# Mutations in a minibinder against a polyhydroxyalkanoic acid system protein

The target was a polyhydroxyalkanoic acid system protein from an Acidobacteriota bacterium.

Target sequence: MRIAVPHNTTKTKAHQVVDRKAQQLLGQFGDKADDVEHDWRGDTLYFKGKARGMSVGGTLEVTDAAVVIDVKLPLLAKPFESRIRQTVERELESLFKTA

Starting minibinder: NEEEEELEEFQEEVENNEEFKNLIKKLMSSPEFDKFLDALMEDDKGPDPVINFLKKLGAPEDNAKIYYKVFKEAVEIFKELQAAFADPAEDQ

All structures and binding effects described here were computed, not measured.

## Round 1: F78Y

Binder F78, in helix 5, rested against target R83, I84 and T87. The predicted effect of F78Y on binding was neutral, and the starting design remained the reference, the best design so far. Tyrosine stayed on R83 and I84 but not T87, so the shared aromatic ring probably did much the same job.

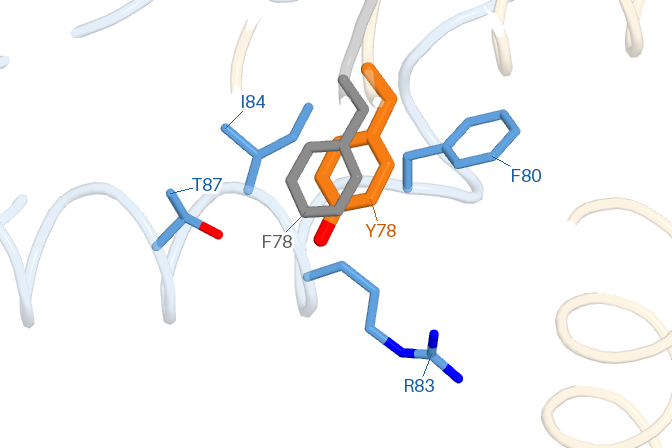
F78Y beside target F80, R83, I84 and T87, with the old side chain gray, the new one orange and target residues blue. In every panel, a dashed line is a polar contact in that particular model; some don't hold up in repeat predictions, and the text doesn't count them.

## Round 2: Q11T and F33L

Q11 in binder helix 1 hydrogen-bonded to the backbone of target R52 and touched G53 and L76, while F33 in helix 3 lay on target P79. The variant was predicted to bind more tightly and became the reference. T11 kept only G53, and L33 grazed P79. Binder D34 gained a salt bridge to target R83, and binder L37 reached P79. Smaller side chains may have let helix 3 settle differently, although neither mutation was tested alone.

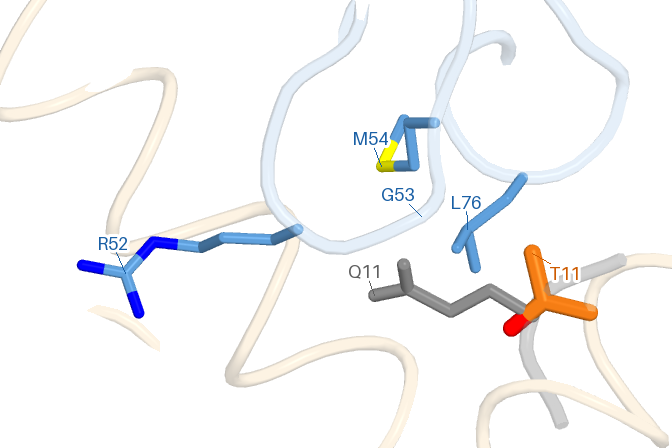
Q11T with target R52, G53, M54 and L76.

## Round 3: K21M, D34E and F71H

K21 in binder helix 2 touched target L75, D34 in helix 3 held target R83 by a salt bridge and a backbone hydrogen bond, and F71 in helix 5 contacted target L76. The mutations pushed predicted binding downward and were dropped. M21 kept L75, E34 kept only the salt bridge, and H71 moved to target F80. The lost hydrogen bond, or a polar histidine among hydrophobic residues, could have been responsible.

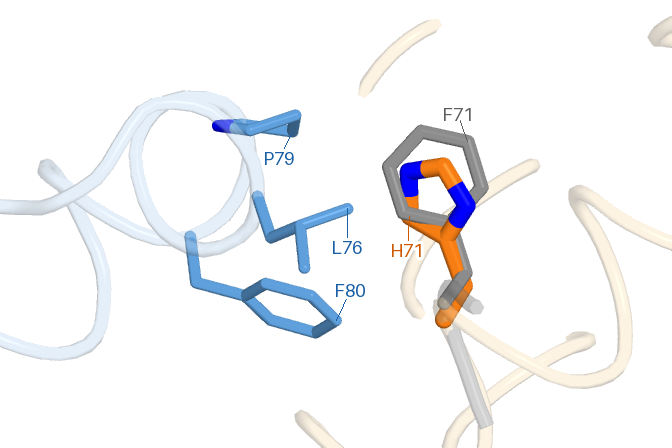
F71H with target L76, P79 and F80.

## Round 4: F20L

F20 in binder helix 2 covered target L75 and L76. The F20L variant was predicted to bind about as well as the reference and was not kept. Leucine only brushed L76, but new contacts from binder V14 to target L76, and from binder L40 and M41 to target F80, may have compensated.

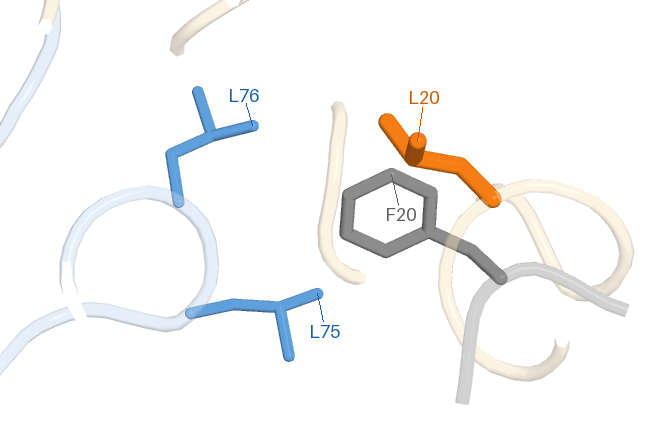
F20L with target L75 and L76.

## Round 5: L81V, Q82L and E90H

Binder L81 and Q82 in helix 5 and E90 in the terminal loop made only glancing contact with target F29, T87 and Q24, respectively. The prediction was no appreciable change, and the reference stood. V81 settled on F29 and L82 on T87, while H90 found no stable partner. Binder A74 lost target F80, possibly offsetting the added packing.

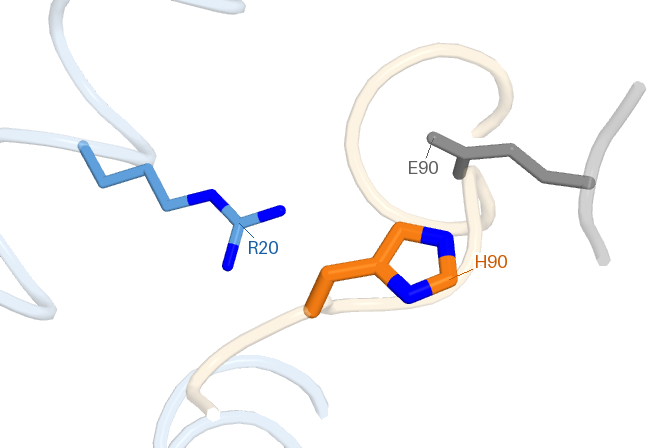
E90H near target R20, with the old binder superposed on the new pose.

## Round 6: E76D, I77L and Q82K

In binder helix 5, E76 touched target R52, I77 lay against A51, R52 and M54, and Q82 skimmed T87. The modelled complex was about as tight as the reference, which was retained. D76 and L77 largely withdrew from R52. K82 packed against T87 but brought its positive charge near target R90, which may have cancelled any benefit.

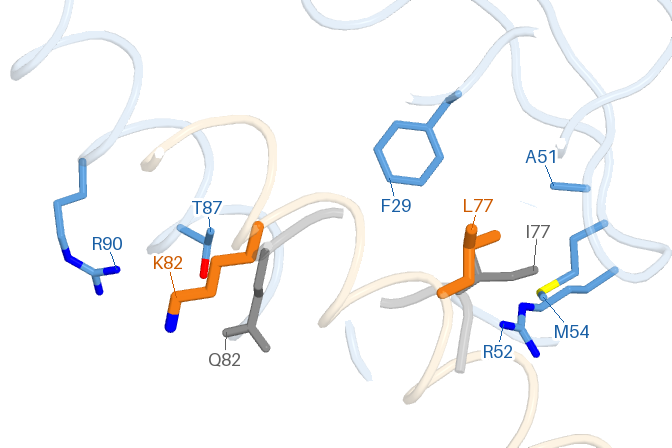
I77L and Q82K with target F29, A51, R52, M54, T87 and R90.

## Round 7: V14I, M28R and I77L

V14 in binder helix 1 grazed target L75, M28 in helix 2 rested on target K78 and P79, and I77 contacted target A51, R52 and M54. Together the mutations raised predicted binding and were carried forward. I14 remained marginal, and L77 exchanged R52 for target F29. R28 kept the methionine's contacts and added a salt bridge to target E81, despite the like charge of K78 nearby. That bridge was a plausible contributor, but it was not isolated.

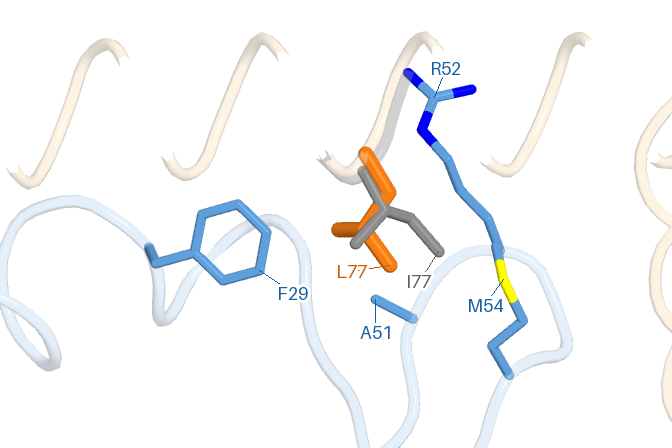
I77L with target F29, A51, R52 and M54.

## Round 8: E80D

E80 in binder helix 5 touched target F29 and formed salt bridges with K32 and R52. The E80D variant was expected to bind about equally well and was not adopted. Aspartate preserved these interactions, suggesting that a shorter acid could serve the same basic residues.

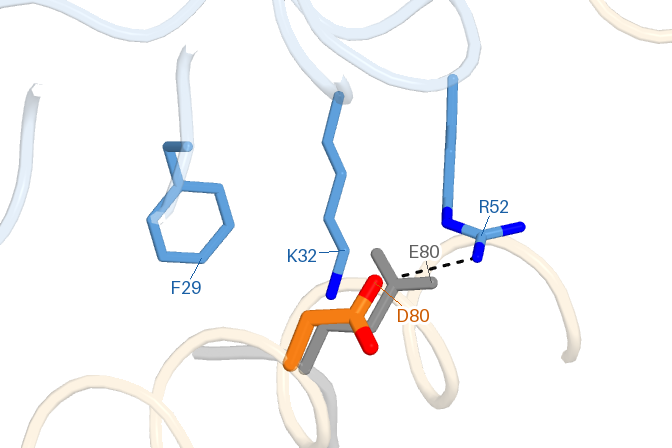
E80D with target F29, K32 and R52.

## Round 9: F78Y

In the current reference, binder F78 lay on target R83 and I84. The binding prediction for F78Y was again unchanged, so phenylalanine stayed. Tyrosine kept I84 and hydrogen-bonded to target T87 but left R83, apparently an even trade.

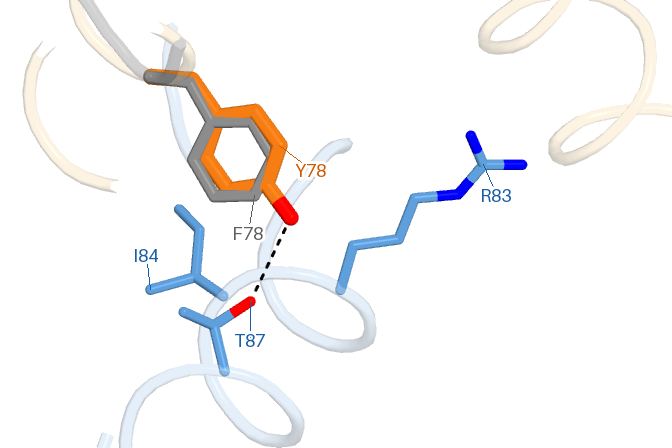
F78Y with target R83, I84 and T87.

## Round 10: F78I

The same binder phenylalanine, against target R83 and I84, was replaced by isoleucine. The complex was predicted to be about as tight as the reference, which remained in place. I78 contacted target F80 and I84, and binder Q82 gained a hydrogen bond to target T87. The site appeared to accept hydrophobic bulk without requiring a ring.

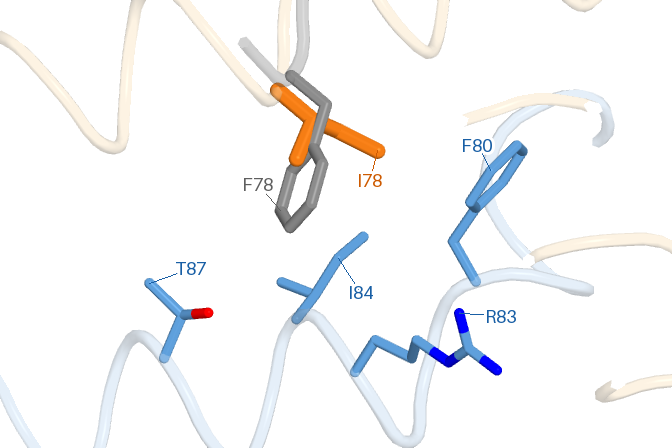
F78I with target F80, R83, I84 and T87.

## Round 11: E12V, E15A and D38E

In binder helix 1, E12 formed a salt bridge with target K50 and touched G53, while E15 lay on target P74 and L75 and hydrogen-bonded to the L75 backbone. D38 in helix 3 paired with target R83. The mutations lowered predicted binding and were discarded. V12 kept only G53, and A15 and E38 scarcely reached L75 and R83. The loss of polar interactions at all these sites was the likely cause.

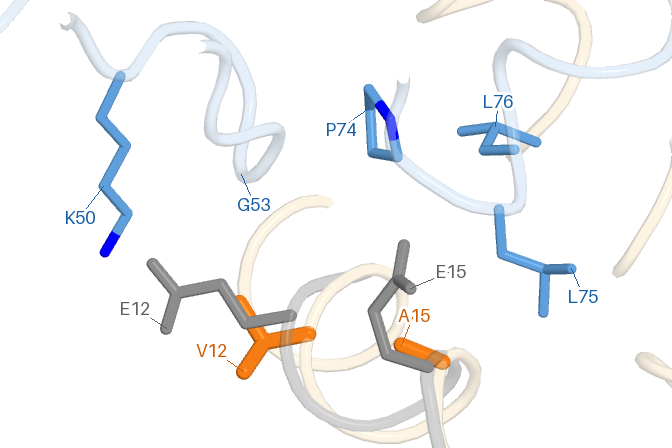
E15A and E12V with target K50, G53, P74, L75 and L76.

## Round 12: E12N and L40Y

Binder E12 paired with target K50 and touched G53, and L40 in helix 3 contacted target F80. The variant was predicted to bind worse and was not kept. Neither new residue held a stable contact, and the pose shifted, separating binder E15 from target P74 and binder K21 from target L75. As in round 11, the K50 salt bridge was lost, although the bulkier tyrosine could also have disturbed the fit.

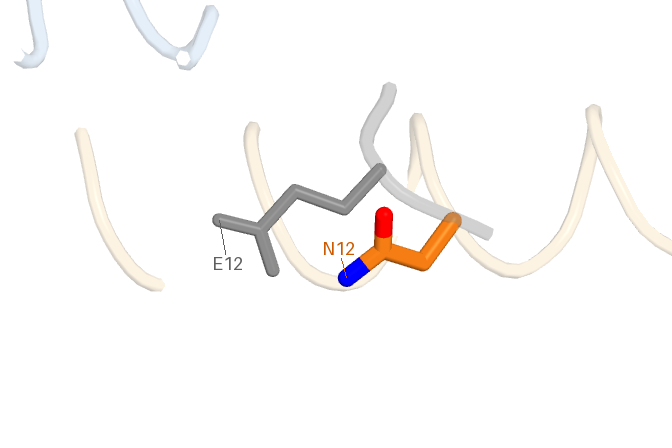
E12N with the old binder superposed on the new pose and no target residue close enough to draw.

## Round 13: I24L, L27R and E73W

In binder helix 2, I24 contacted target L75 and P79, and L27 also touched P79. E73 in helix 5 formed a salt bridge with target R52. The prediction was a large loss of binding, and the set was rejected. The complex could not be modelled with confidence, so no new contacts could be assigned. Placing a charge beside a hydrophobic patch and replacing a paired acid with tryptophan were both possible causes.

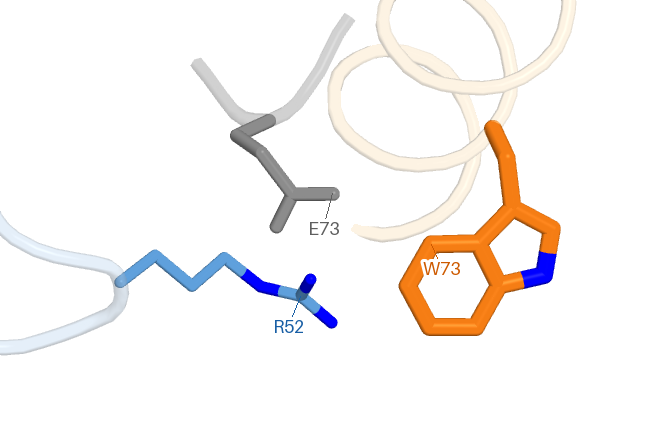
E73W near target R52, with the variant superposed on the earlier design's pose.

## Round 14: E8L, F78Y and Q92N

E8 in binder helix 1 touched target R52 and G53, F78 lay on target R83 and I84, and the terminal Q92 brushed target R20 and T98. The complex was predicted to hold about as tightly as the reference, and none of the mutations was kept. L8 retained R52, Y78 again traded R83 for a hydrogen bond to T87, and N92 had no lasting contact. The peripheral contacts lost at positions 8 and 92 probably mattered little.

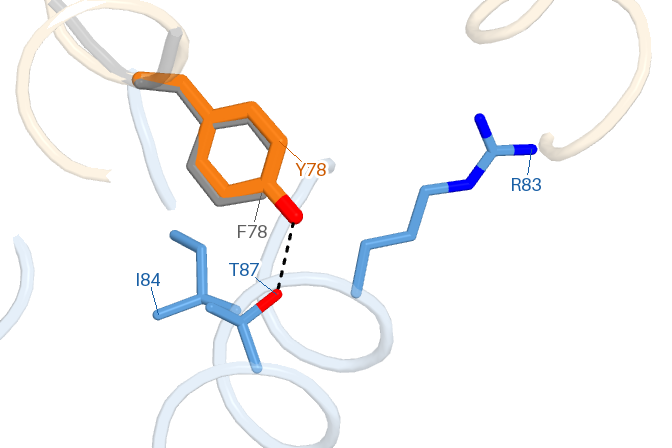
F78Y with target R83, I84 and T87.

## Round 15: L37N, F78Y and F85M

L37 in binder helix 3 touched target P79, F80 and R83. In helix 5, F78 contacted target R83 and I84, and F85 contacted target L25 and E91. The combination moved predicted binding upward and became the reference.

N37 stayed on F80 and hydrogen-bonded to the P79 backbone. Y78 packed against F80 and I84 and hydrogen-bonded to target T87 and the R83 backbone. M85 kept the phenylalanine's partners and added a backbone hydrogen bond with target K21. Adding hydrogen bonds while keeping much of the packing may have helped. Because F78Y alone had been neutral, the gain probably required at least one of the other mutations.

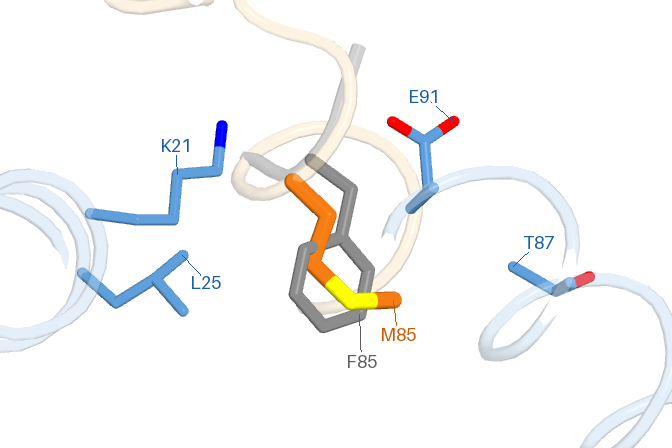
F85M with target K21, L25, T87 and E91.

## Round 16: K21R, I24T and E80M

Binder K21 grazed target L75, I24 covered target L75 and P79, and E80 touched target F29 and paired with R52. The variant was predicted to bind less well and was set aside. R21 contacted L75, and T24 kept the isoleucine's partners with a smaller, more polar side chain. M80 lay on target F29 and K32 but could not form a salt bridge. Losing the acid, which E80D had preserved, or weaker packing at position 24 may have explained the decline.

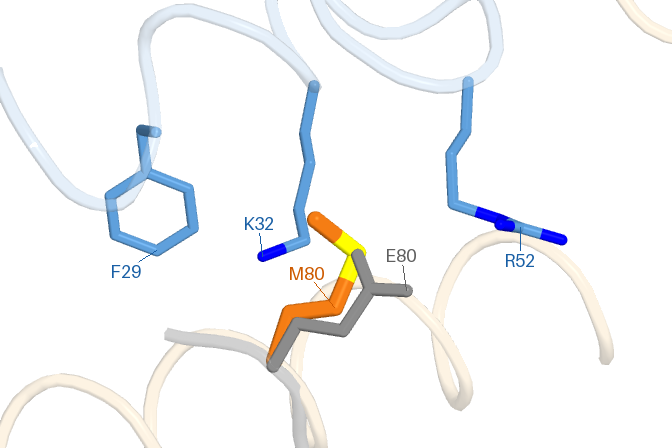
E80M with target F29, K32 and R52.

## Round 17: R28E, Y78K and E90D

Binder R28 touched target K78 and paired with E81. Binder Y78 packed on target F80 and I84 and hydrogen-bonded to R83 and T87, and binder E90 touched target Q24. The predicted result was a loss, leaving the reference unchanged. E28 still touched target K78 but lacked the bridge to E81, while the new lysine and D90 made no persistent contacts. Lysine probably suited this hydrophobic site beside R83 poorly, though its effect could not be separated from the charge reversal at position 28.

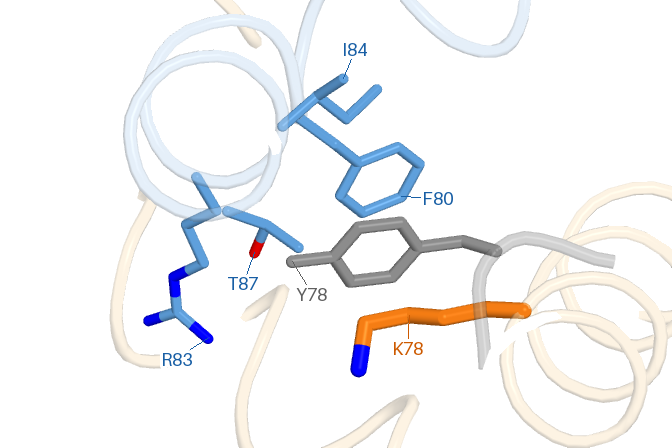
Y78K with target F80, R83, I84 and T87.

## Round 18: E76K

E76 in binder helix 5 only skimmed target R52. The E76K complex was predicted to be about as tight as the reference, and the mutation was not retained. Lysine lay against R52 despite their like charges. Together with round 6, this suggested that position 76 contributed little.

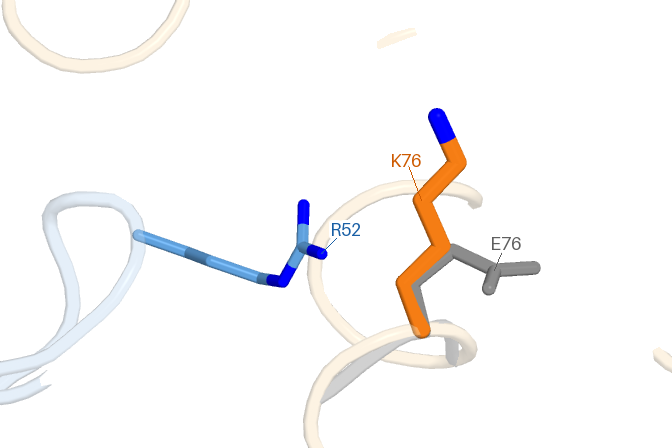
E76K with target R52.

## Round 19: N63E

N63 in binder helix 5 had no stable contact with the target. N63E pushed predicted binding upward and was kept. E63 made no stable contact either, and binder A84 lost a backbone hydrogen bond with target Q24, so the contacts did not explain the gain.

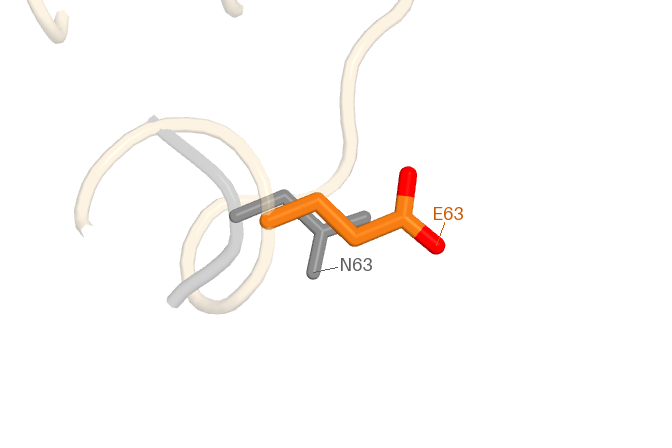
N63E, with no target residue close enough to draw.

## The final design

The best design came from round 19 and carried Q11T, V14I, M28R, F33L, L37N, N63E, I77L, F78Y and F85M. It was predicted to bind far better than the starting design, with a confidently modelled interface.

Final sequence: NEEEEELEEFTEEIENNEEFKNLIKKLRSSPELDKFNDALMEDDKGPDPVINFLKKLGAPEDEAKIYYKVFKEAVELYKELQAAMADPAEDQ

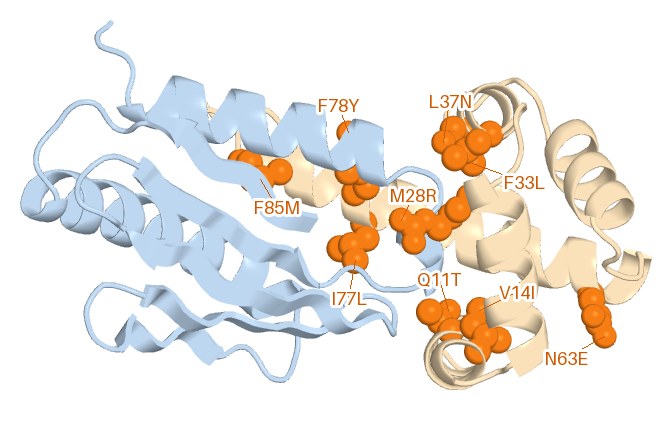
The final complex, with the target pale blue, the binder pale orange and side chains that differ from the start as orange spheres.

## What the predictions favored

The predictions favored hydrophobic cover for target L75, L76, P79 and F80, supplied by binder I14, F20, I24, L33, L40, M41, V70, F71, A74 and V75. Further along helix 5, binder L77, L81 and M85 covered target A51, M54, F29 and L25. Position 78, against target F80 and I84, accepted phenylalanine, tyrosine or isoleucine, with tyrosine also able to hydrogen-bond to T87.

Around this packing, the favored designs matched the target's charges. They had acids at binder position 12 for target K50, at 73 and 80 for R52, and at 38 for R83, with arginine at 28 for E81. Binder E15 and N37 hydrogen-bonded to the target backbone at L75 and P79. Glutamate at 63 was favored for reasons that remained unclear.

The predictions argued against removing these salt bridges, placing charged or polar residues at binder positions 24, 27 or 71, and putting tyrosine at 40 or lysine at 78. Each warning came from mutations made in combination, so it applied less certainly to any one position.